Q: How does a nanobody grip a site that combines a greasy helix face with polar strand backbone and acidic side chains? The target is a bacterial YcfA family protein.

Target: MSKWTATKAKYVLAALLQIGWNIKRQSGSHRILSRSNWPDYVFAFHDNEEIGPRMLARIAKHTGLRPEDL

Starting nanobody: QVQLVESGGGSVQAGGSLRLSCAASGYTGGIRQIAWFRQAPGKGDERVAVIHIADGSTNYADSVKGRFTISQDNAKNTVYLQMNSLKPEDTALYYCASLTRIGKRLFELNWGQGTQVTVSS

Structure prediction before any mutation:
């Protein structure tokens, strides 16, 4: 059983901001996120888009997001 | 739900000052941070400033550092953006956003509609 549960993009974005990411710029559904000591990350999902477990795991690899952050 | 209403926009000559307000209403007890963004024609949106409500810490975009100040009045549930030494490049729709705790680990972003700032040379 996956530790990740499908989650709407708006909540994934809010969780990223809570753990220390910042929206540096945004245009349409594309947001450039920044965090000290991390490369910038492009978060390109519409707010109501459901992000499934495999994509959440990929996001986690690049951002440090954990399942308990959702 | 948190509702955010911006005010204080207008037209001003280069070198002038304006103070924007972001008034929060509804479920305001969960607000963790308030940020100001701006949208200039033909450009993507830029985060201008952020304030963390609990500890008052702030951060600014390099383009406004030294000229803009974000502050809070928690008694009024209002965050301000003081904009000094305005330049034509600061012309934009300014809007605020809140990061709000809505559950144990659940957070949401709420967005205001914005207030127009126009700086003429």
């Amino acid at each position: 059983m996956s530790k990740w549960t499908a989650t709407k993009a708006k909540y994934v974005l809010a969780a990223l901001l809570q753990i220390g990411w910042n929206i540096k710029r945004q245009s349409g559904s594309h947001r450039i996120l920044s965090r000290s000591n991390w490369p910038d990350y492009v978060f390109a999902f519409h707010d109501n888009e459901e992000i499934g477990p495999r994509m959440l795991a990929r996001i986690a690899k690049h951002t440090g997001l954990r399942p308990e952050d959702l | 739900q948190v509702q955010l209403v911006e005010s204080g926009g207008g037209s001003v000559q280069a070198g002038g000052s304006l103070r924007l307000s972001c008034a929060a209403s509804g479920y305001t007890g969960g607000i963790r941070q308030i940020a100001w963004f701006r949208q200039a024609p033909g450009k993507g949106d830029e985060r201008v400033a952020v304030i963390h409500i609990a500890d008052g810490s702030t951060n600014y975009a390099d383009s406004v550092k030294g000229r803009f100040t974000i502050s809070q009045d928690n008694a009024k549930n209002t965050v301000y953006l003081q904009m000094n030494s305005l330049k034509p490049e600061d012309t934009a729709l300014y809007y605020c956003a809140s990061l709000t705790r809505i559950g144990k680990r659940l957070f949401e972003l709420n967005w205001g509609q914005g207030t127009q700032v126009t700086v003429s040379s």

A: It has to cover nonpolar surface while giving buried polar groups hydrogen-bond partners. Initially, the binder's CDR3 loop lies against the target's helices, while its framework meets target residues Asn22 to Lys24 and Gln26. Numbering is sequential along each chain. All structures here are computed, so every effect on binding is a prediction rather than a measurement.

Q: Binder Phe107, in CDR3, rests against target Ala14 and Gln18. True or false: Phe107Met would cost some binding.

A: True, predicted binding falls sharply. No reliable bound arrangement emerges, so new contacts can't be described. Perhaps flexible methionine cannot replace a flat ring against the helix. The starting sequence remains the working design, the one each swap builds on.

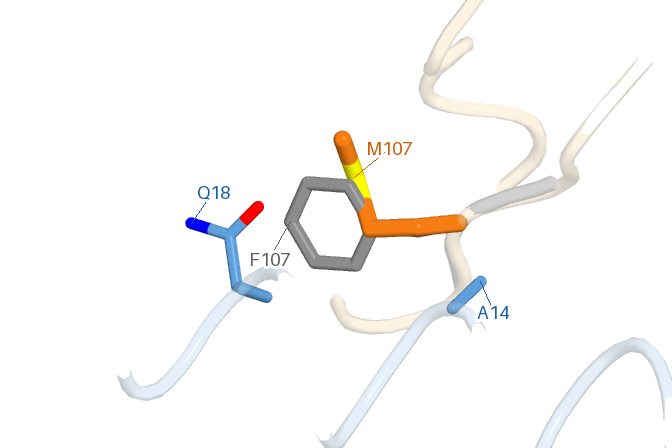
Phe107Met beside target Ala14 and Gln18, with the old side chain gray, the new one orange and target residues blue. Here and below, any dashes link polar atoms that lie close in one sampled model; a bond that most other predictions lack is treated as absent in the text.

Q: Binder Arg32, in CDR1, only grazes target Gln18. Explain whether Arg32Leu gains or loses affinity.

A: It loses much of its predicted affinity, and its placement becomes uncertain. So faint a contact doesn't explain that loss, though the positive charge may matter.

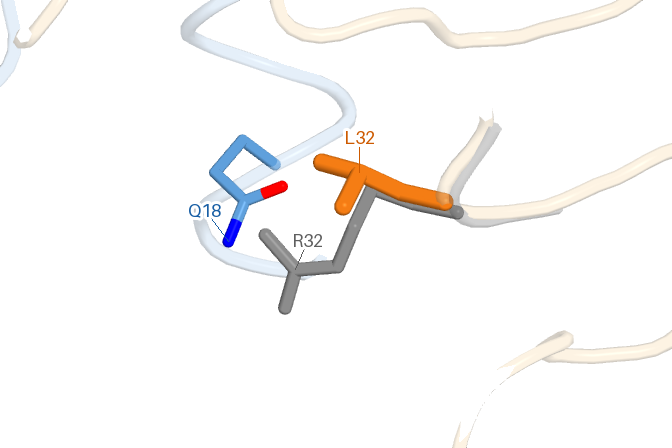
Arg32Leu beside target Gln18.

Q: What's the binding outcome of Phe107Val, replacing the ring over target Ala14 and Gln18?

A: A large predicted reduction, with no dependable pose. Valine is hydrophobic but short, and probably cannot cover the same stretch of helix.

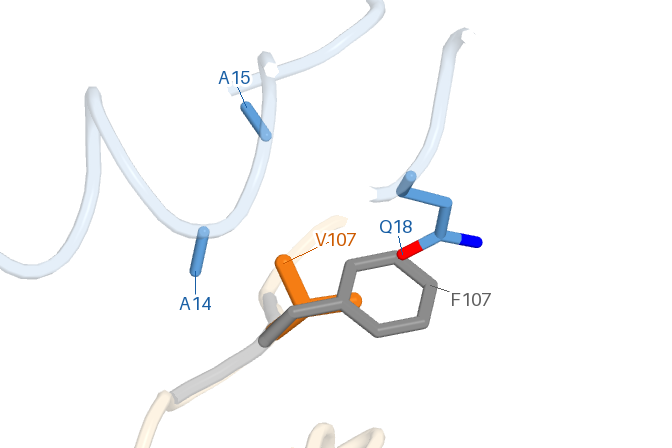
Phe107Val with target Ala14, Ala15 and Gln18.

Q: True or false: Arg32Tyr, at that light contact with target Gln18, would weaken binding.

A: True, modelled binding drops steeply, and the complex is poorly defined. An aromatic side chain serves no better than leucine, suggesting that bulk alone cannot replace arginine.

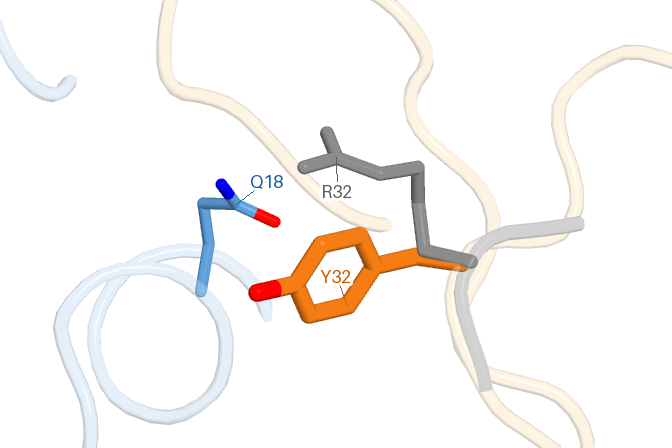
Arg32Tyr laid onto the earlier design's pose, beside target Gln18.

Q: Binder Leu99, in CDR3, nestles against target Ala14, Leu17 and Gln18. Does Leu99Ile gain or lose affinity?

A: It is predicted to lose a great deal, with no convincing fit. Isoleucine has the same size but branches nearer the backbone, so shape may be critical here.

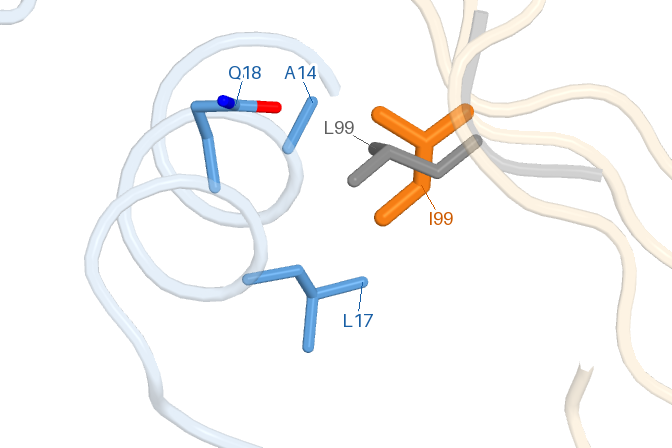
Leu99Ile with target Ala14, Leu17 and Gln18.

Q: What's the outcome of Arg32Asn, Arg105Tyr and Phe107Ser together?

A: Binder Arg32 brushes target Gln18, Phe107 covers target Ala14 and Gln18, and Arg105, in CDR3, lies against target Glu68 and hydrogen-bonds to its backbone. Replacing all three greatly reduces computed binding. The design has no trustworthy pose, and the loss can't be divided among its swaps.

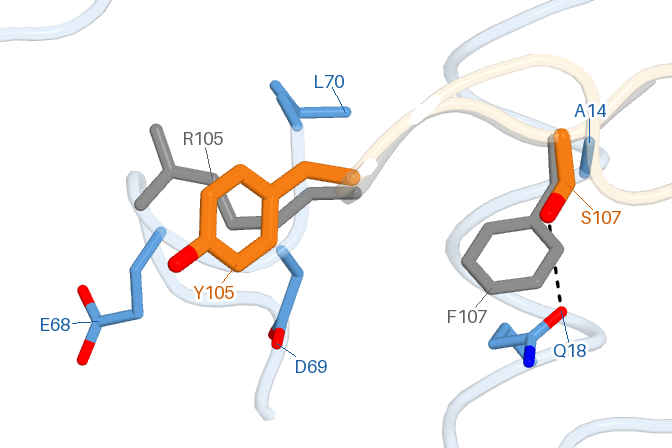
Phe107Ser and Arg105Tyr with target Ala14, Gln18, Glu68, Asp69 and Leu70.

Q: True or false: Arg105Tyr alone, changing the partner of target Glu68, would cost binding.

A: True, the expected loss is large, and the binder's position is unresolved. Arginine offers several hydrogen-bond donors and a positive charge beside an acidic residue, a combination tyrosine probably cannot match.

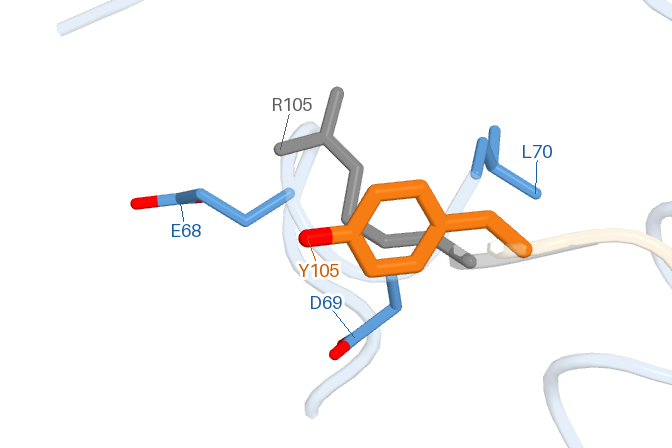
Arg105Tyr with target Glu68, Asp69 and Leu70.

Q: Binder Leu109, in CDR3, sits against target Leu13 and Leu17. Explain whether Leu109Ile gains or loses affinity.

A: It gains substantially in predicted affinity and becomes the working design. Ile109 keeps both leucine contacts and adds target Ala14. Branching nearer the backbone seems to fit this patch more snugly, although the same swap hurts at binder position 99.

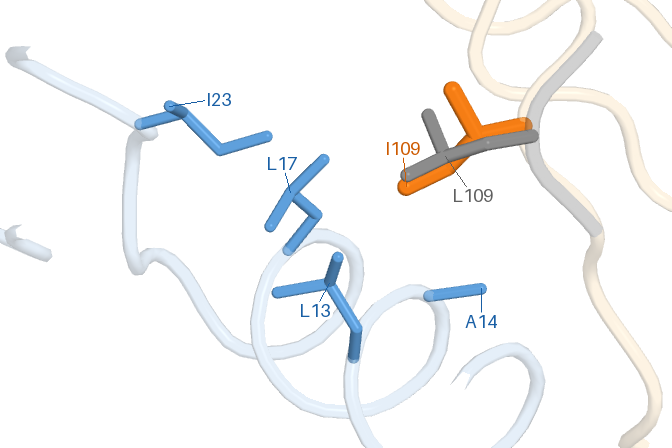
Leu109Ile with target Leu13, Ala14, Leu17 and Ile23.

Q: Binder Leu106, also in CDR3, leans on target Tyr11. What's the binding outcome of Leu106Arg?

A: A predicted improvement, so it joins Ile109 in the working design. Arg106 still lies against Tyr11. Its charged tip may interact favorably with the aromatic ring while tolerating water better than leucine, though the contacts alone don't establish that.

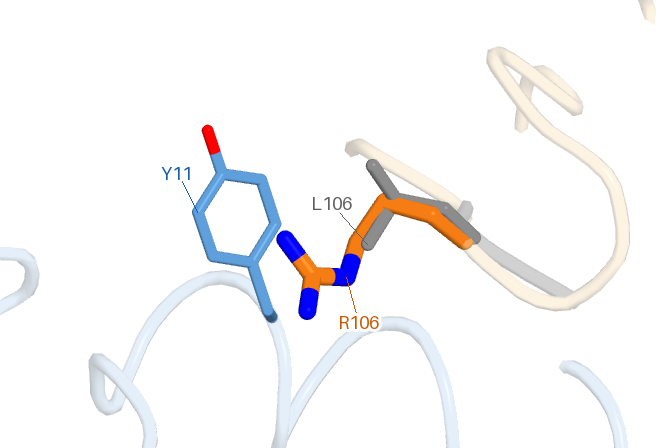
Leu106Arg beside target Tyr11.

Q: True or false: Arg106Asn, at that same contact with target Tyr11, would give up some binding.

A: True, computed binding declines, and arginine stays. Asn106 loses Tyr11 and only skims target Leu70, probably because it is too short to lie along the ring.

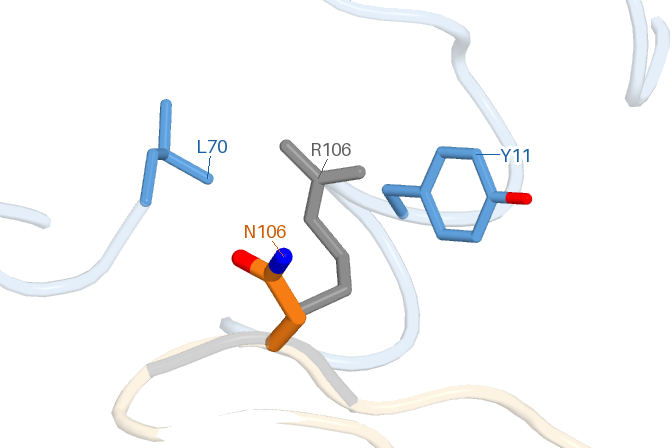
Arg106Asn with target Tyr11 and Leu70.

Q: Does a design combining Arg32Lys, Thr100Val and Glu108Val gain or lose affinity?

A: Binder Arg32 grazes target Gln18. In CDR3, Thr100 has no lasting target contact and Glu108 brushes target Ala14. Predicted affinity is about conserved, so the working design stands. Lys32 keeps its faint contact, Val100 finds no steady partner, and Val108 meets target Tyr11. Lysine may preserve a useful charge, but the swaps could also offset one another.

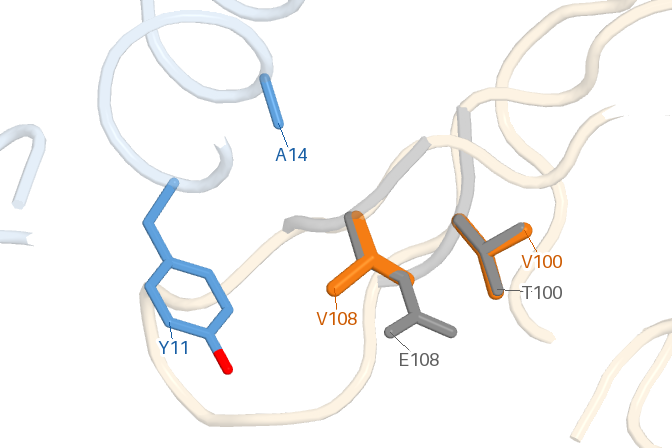
Glu108Val and Thr100Val with target Tyr11 and Ala14.

Q: Binder Phe107 still covers target Ala14 and Gln18. What's the outcome of Phe107Met now that Ile109 and Arg106 are present?

A: A reduction in modelled binding, though milder than before. Met107 reaches both target residues, which suggests that touching the same partners is not enough without the ring's broad, rigid face.

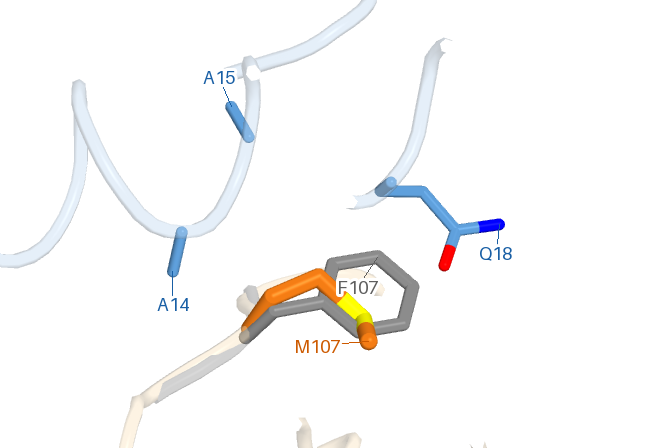
Phe107Met with target Ala14, Ala15 and Gln18.

Q: True or false: Leu99Phe, where leucine meets target Ala14, Leu17 and Gln18, would cost binding.

A: True, predicted binding falls a long way, with no credible docking. The ring may crowd a space that fits leucine. Together with the isoleucine result, this points to a need for a particular shape.

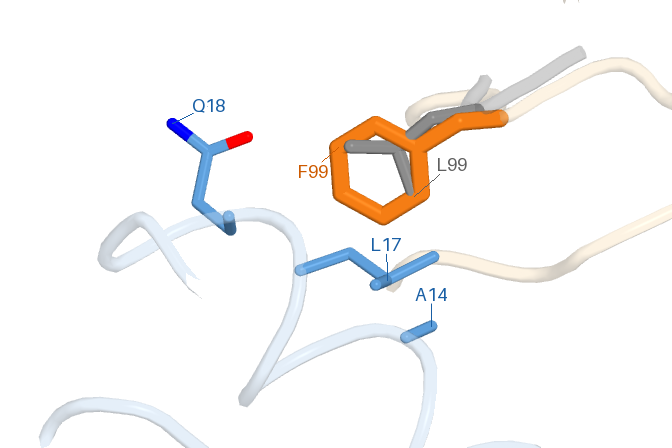
Leu99Phe with target Ala14, Leu17 and Gln18.

Q: Explain whether Leu99Val, Arg106Trp and Ile109Trp together gain or lose affinity.

A: Binder Leu99 and Ile109 share target Ala14 and Leu17, also reaching Gln18 and Leu13 respectively, while binder Arg106 meets target Tyr11. The design loses heavily in predicted affinity and cannot be placed reliably. Shrinking one side chain and enlarging two may spoil the fit, but no single swap can be blamed.

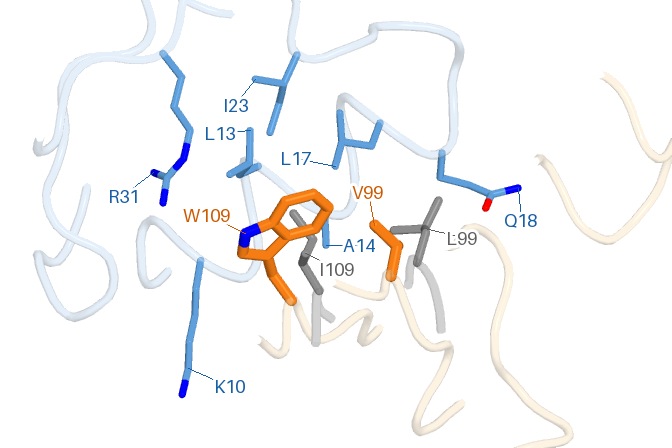
Ile109Trp and Leu99Val with target residues including Leu13, Ala14, Leu17 and Gln18.

Q: What's the binding outcome of Arg32Lys, Arg105Tyr and Arg106Trp?

A: Binder Arg32 skims target Gln18, Arg105 now hydrogen-bonds to the backbone of both target Glu68 and Leu70, and Arg106 rests on target Tyr11. The computed reduction is large, leaving no clear pose. Arg105Tyr is damaging alone in the starting sequence and could suffice here, though the others may contribute.

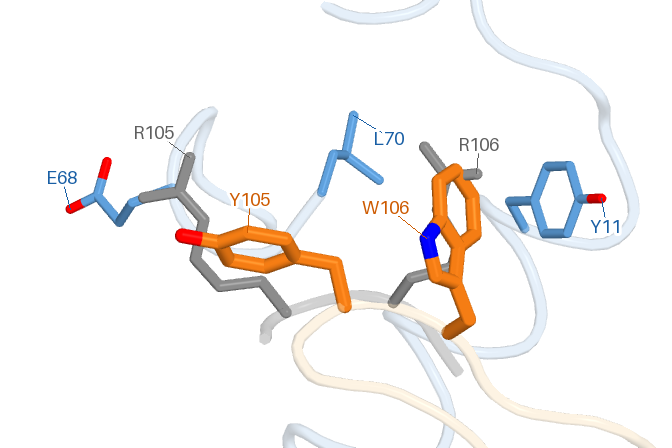
Arg105Tyr and Arg106Trp with target Tyr11, Glu68 and Leu70.

Q: Binder Gln33, in CDR1, scarcely reaches target Leu17, while His52, in CDR2, and Thr100 have no steady target contact. True or false: Gln33Lys, His52Lys and Thr100Val together would cost binding.

A: False, predicted binding improves, and all three enter the working design. Lys33 hydrogen-bonds to target Asn22 and the backbone of Leu17 and Trp21. Binder Arg47 also gains a hydrogen bond to the backbone of target Ile23. Lys52 and Val100 still lack steady partners. Lysine's ammonium group suits exposed carbonyls near a helix end, making Lys33 a plausible contributor, but this design doesn't isolate it.

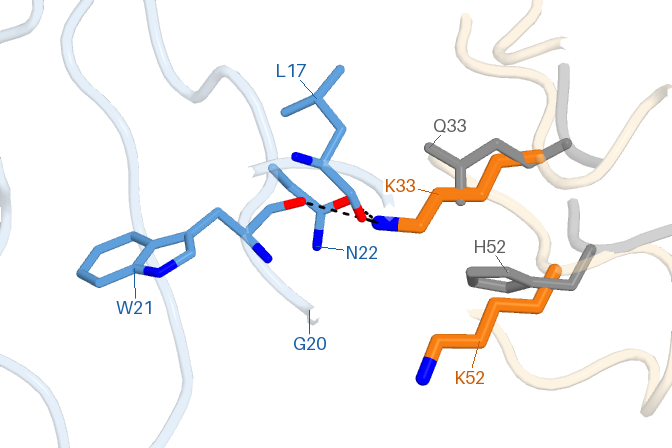
Gln33Lys and His52Lys with target Leu17, Gly20, Trp21 and Asn22.

Q: Does Lys33Phe, replacing the side chain bonded to target Leu17, Trp21 and Asn22, gain or lose affinity?

A: It loses predicted affinity, so lysine stays. Phe33 rests against target Leu17 but cannot make those hydrogen bonds, and binder Arg47 loses its bond to target Ile23. Binder Arg32 gains one to target Gln18, apparently too little compensation. This supports a role for lysine's polar contacts.

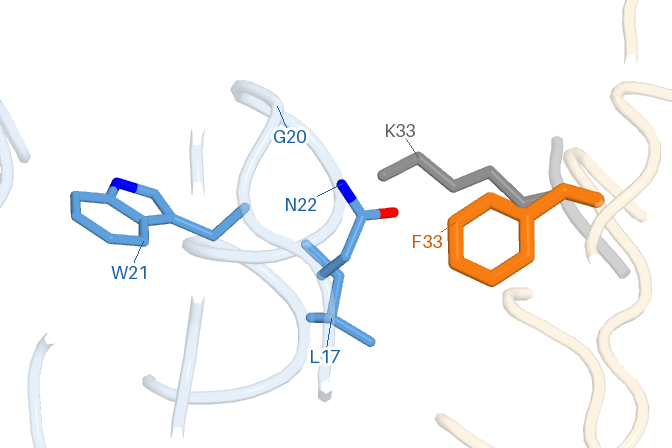
Lys33Phe with target Leu17, Gly20, Trp21 and Asn22.

Q: What's the outcome of Phe107Leu, at the contact with target Ala14 and Gln18?

A: A large reduction in expected binding. Leu107 touches both residues, so the contacts don't explain it. As with methionine and valine, the missing aromatic face is a likely reason.

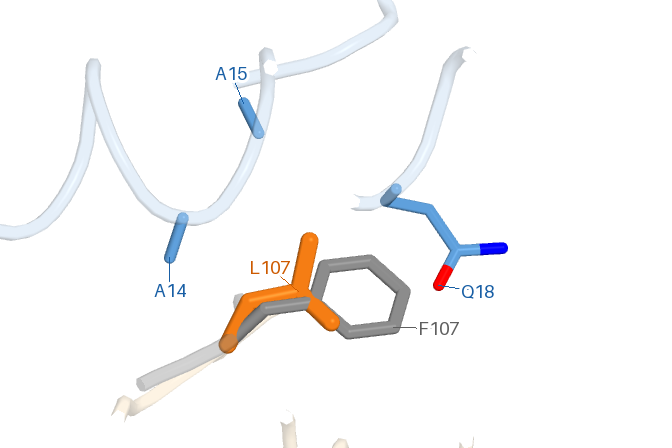
Phe107Leu with target Ala14, Ala15 and Gln18.

Q: True or false: Phe107Tyr, adding a hydroxyl to the ring over target Ala14 and Gln18, would cost binding.

A: False, predicted binding is about the same, and the working design keeps phenylalanine. Tyr107 holds both contacts. The ring appears to be what counts, with the hydroxyl adding no clear benefit.

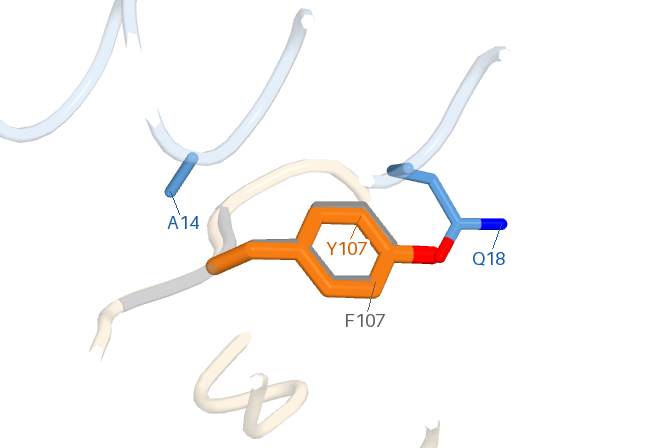
Phe107Tyr with target Ala14 and Gln18.

Q: Which design comes out best overall?

A: The one carrying Gln33Lys, His52Lys, Thr100Val, Leu106Arg and Leu109Ile. It is predicted to bind far better than the start, with a confidently modelled interface.

Its sequence: QVQLVESGGGSVQAGGSLRLSCAASGYTGGIRKIAWFRQAPGKGDERVAVIKIADGSTNYADSVKGRFTISQDNAKNTVYLQMNSLKPEDTALYYCASLVRIGKRRFEINWGQGTQVTVSS

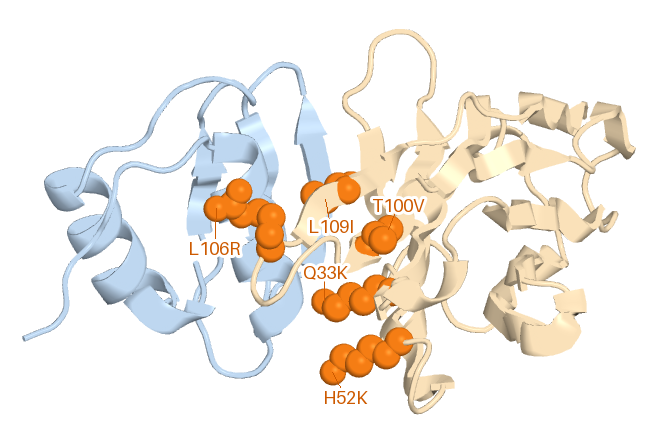
The whole final complex, with the target pale blue, the binder pale orange and side chains that differ from the start as orange spheres.

Q: What does this target want from a binder?

A: The predictions favor closely fitted hydrophobic side chains over target Leu13, Ala14, Leu17 and Gln18: leucine at binder position 99, isoleucine at 109, and phenylalanine or tyrosine at 107. Around that patch they favor long, positively charged side chains. Binder Lys33 bonds to target Leu17, Trp21 and Asn22, Arg105 to the backbone of target Glu68 and Leu70, and Arg106 lies against target Tyr11. A positive charge at binder position 32 also seems useful.

The binder's framework completes the modelled interface, although no swap tests it. Its Asp45 and Arg47 pair backbone to backbone with target Gln26 and Lys24, Tyr95 hydrogen-bonds to target Gln26, and Phe37 and Trp111 cover target Ile23.

On the binder, the predictions argue against removing the ring at 107, rebranching or enlarging Leu99, and trading the charged side chains at 32, 33, 105 or 106 for the neutral ones tried.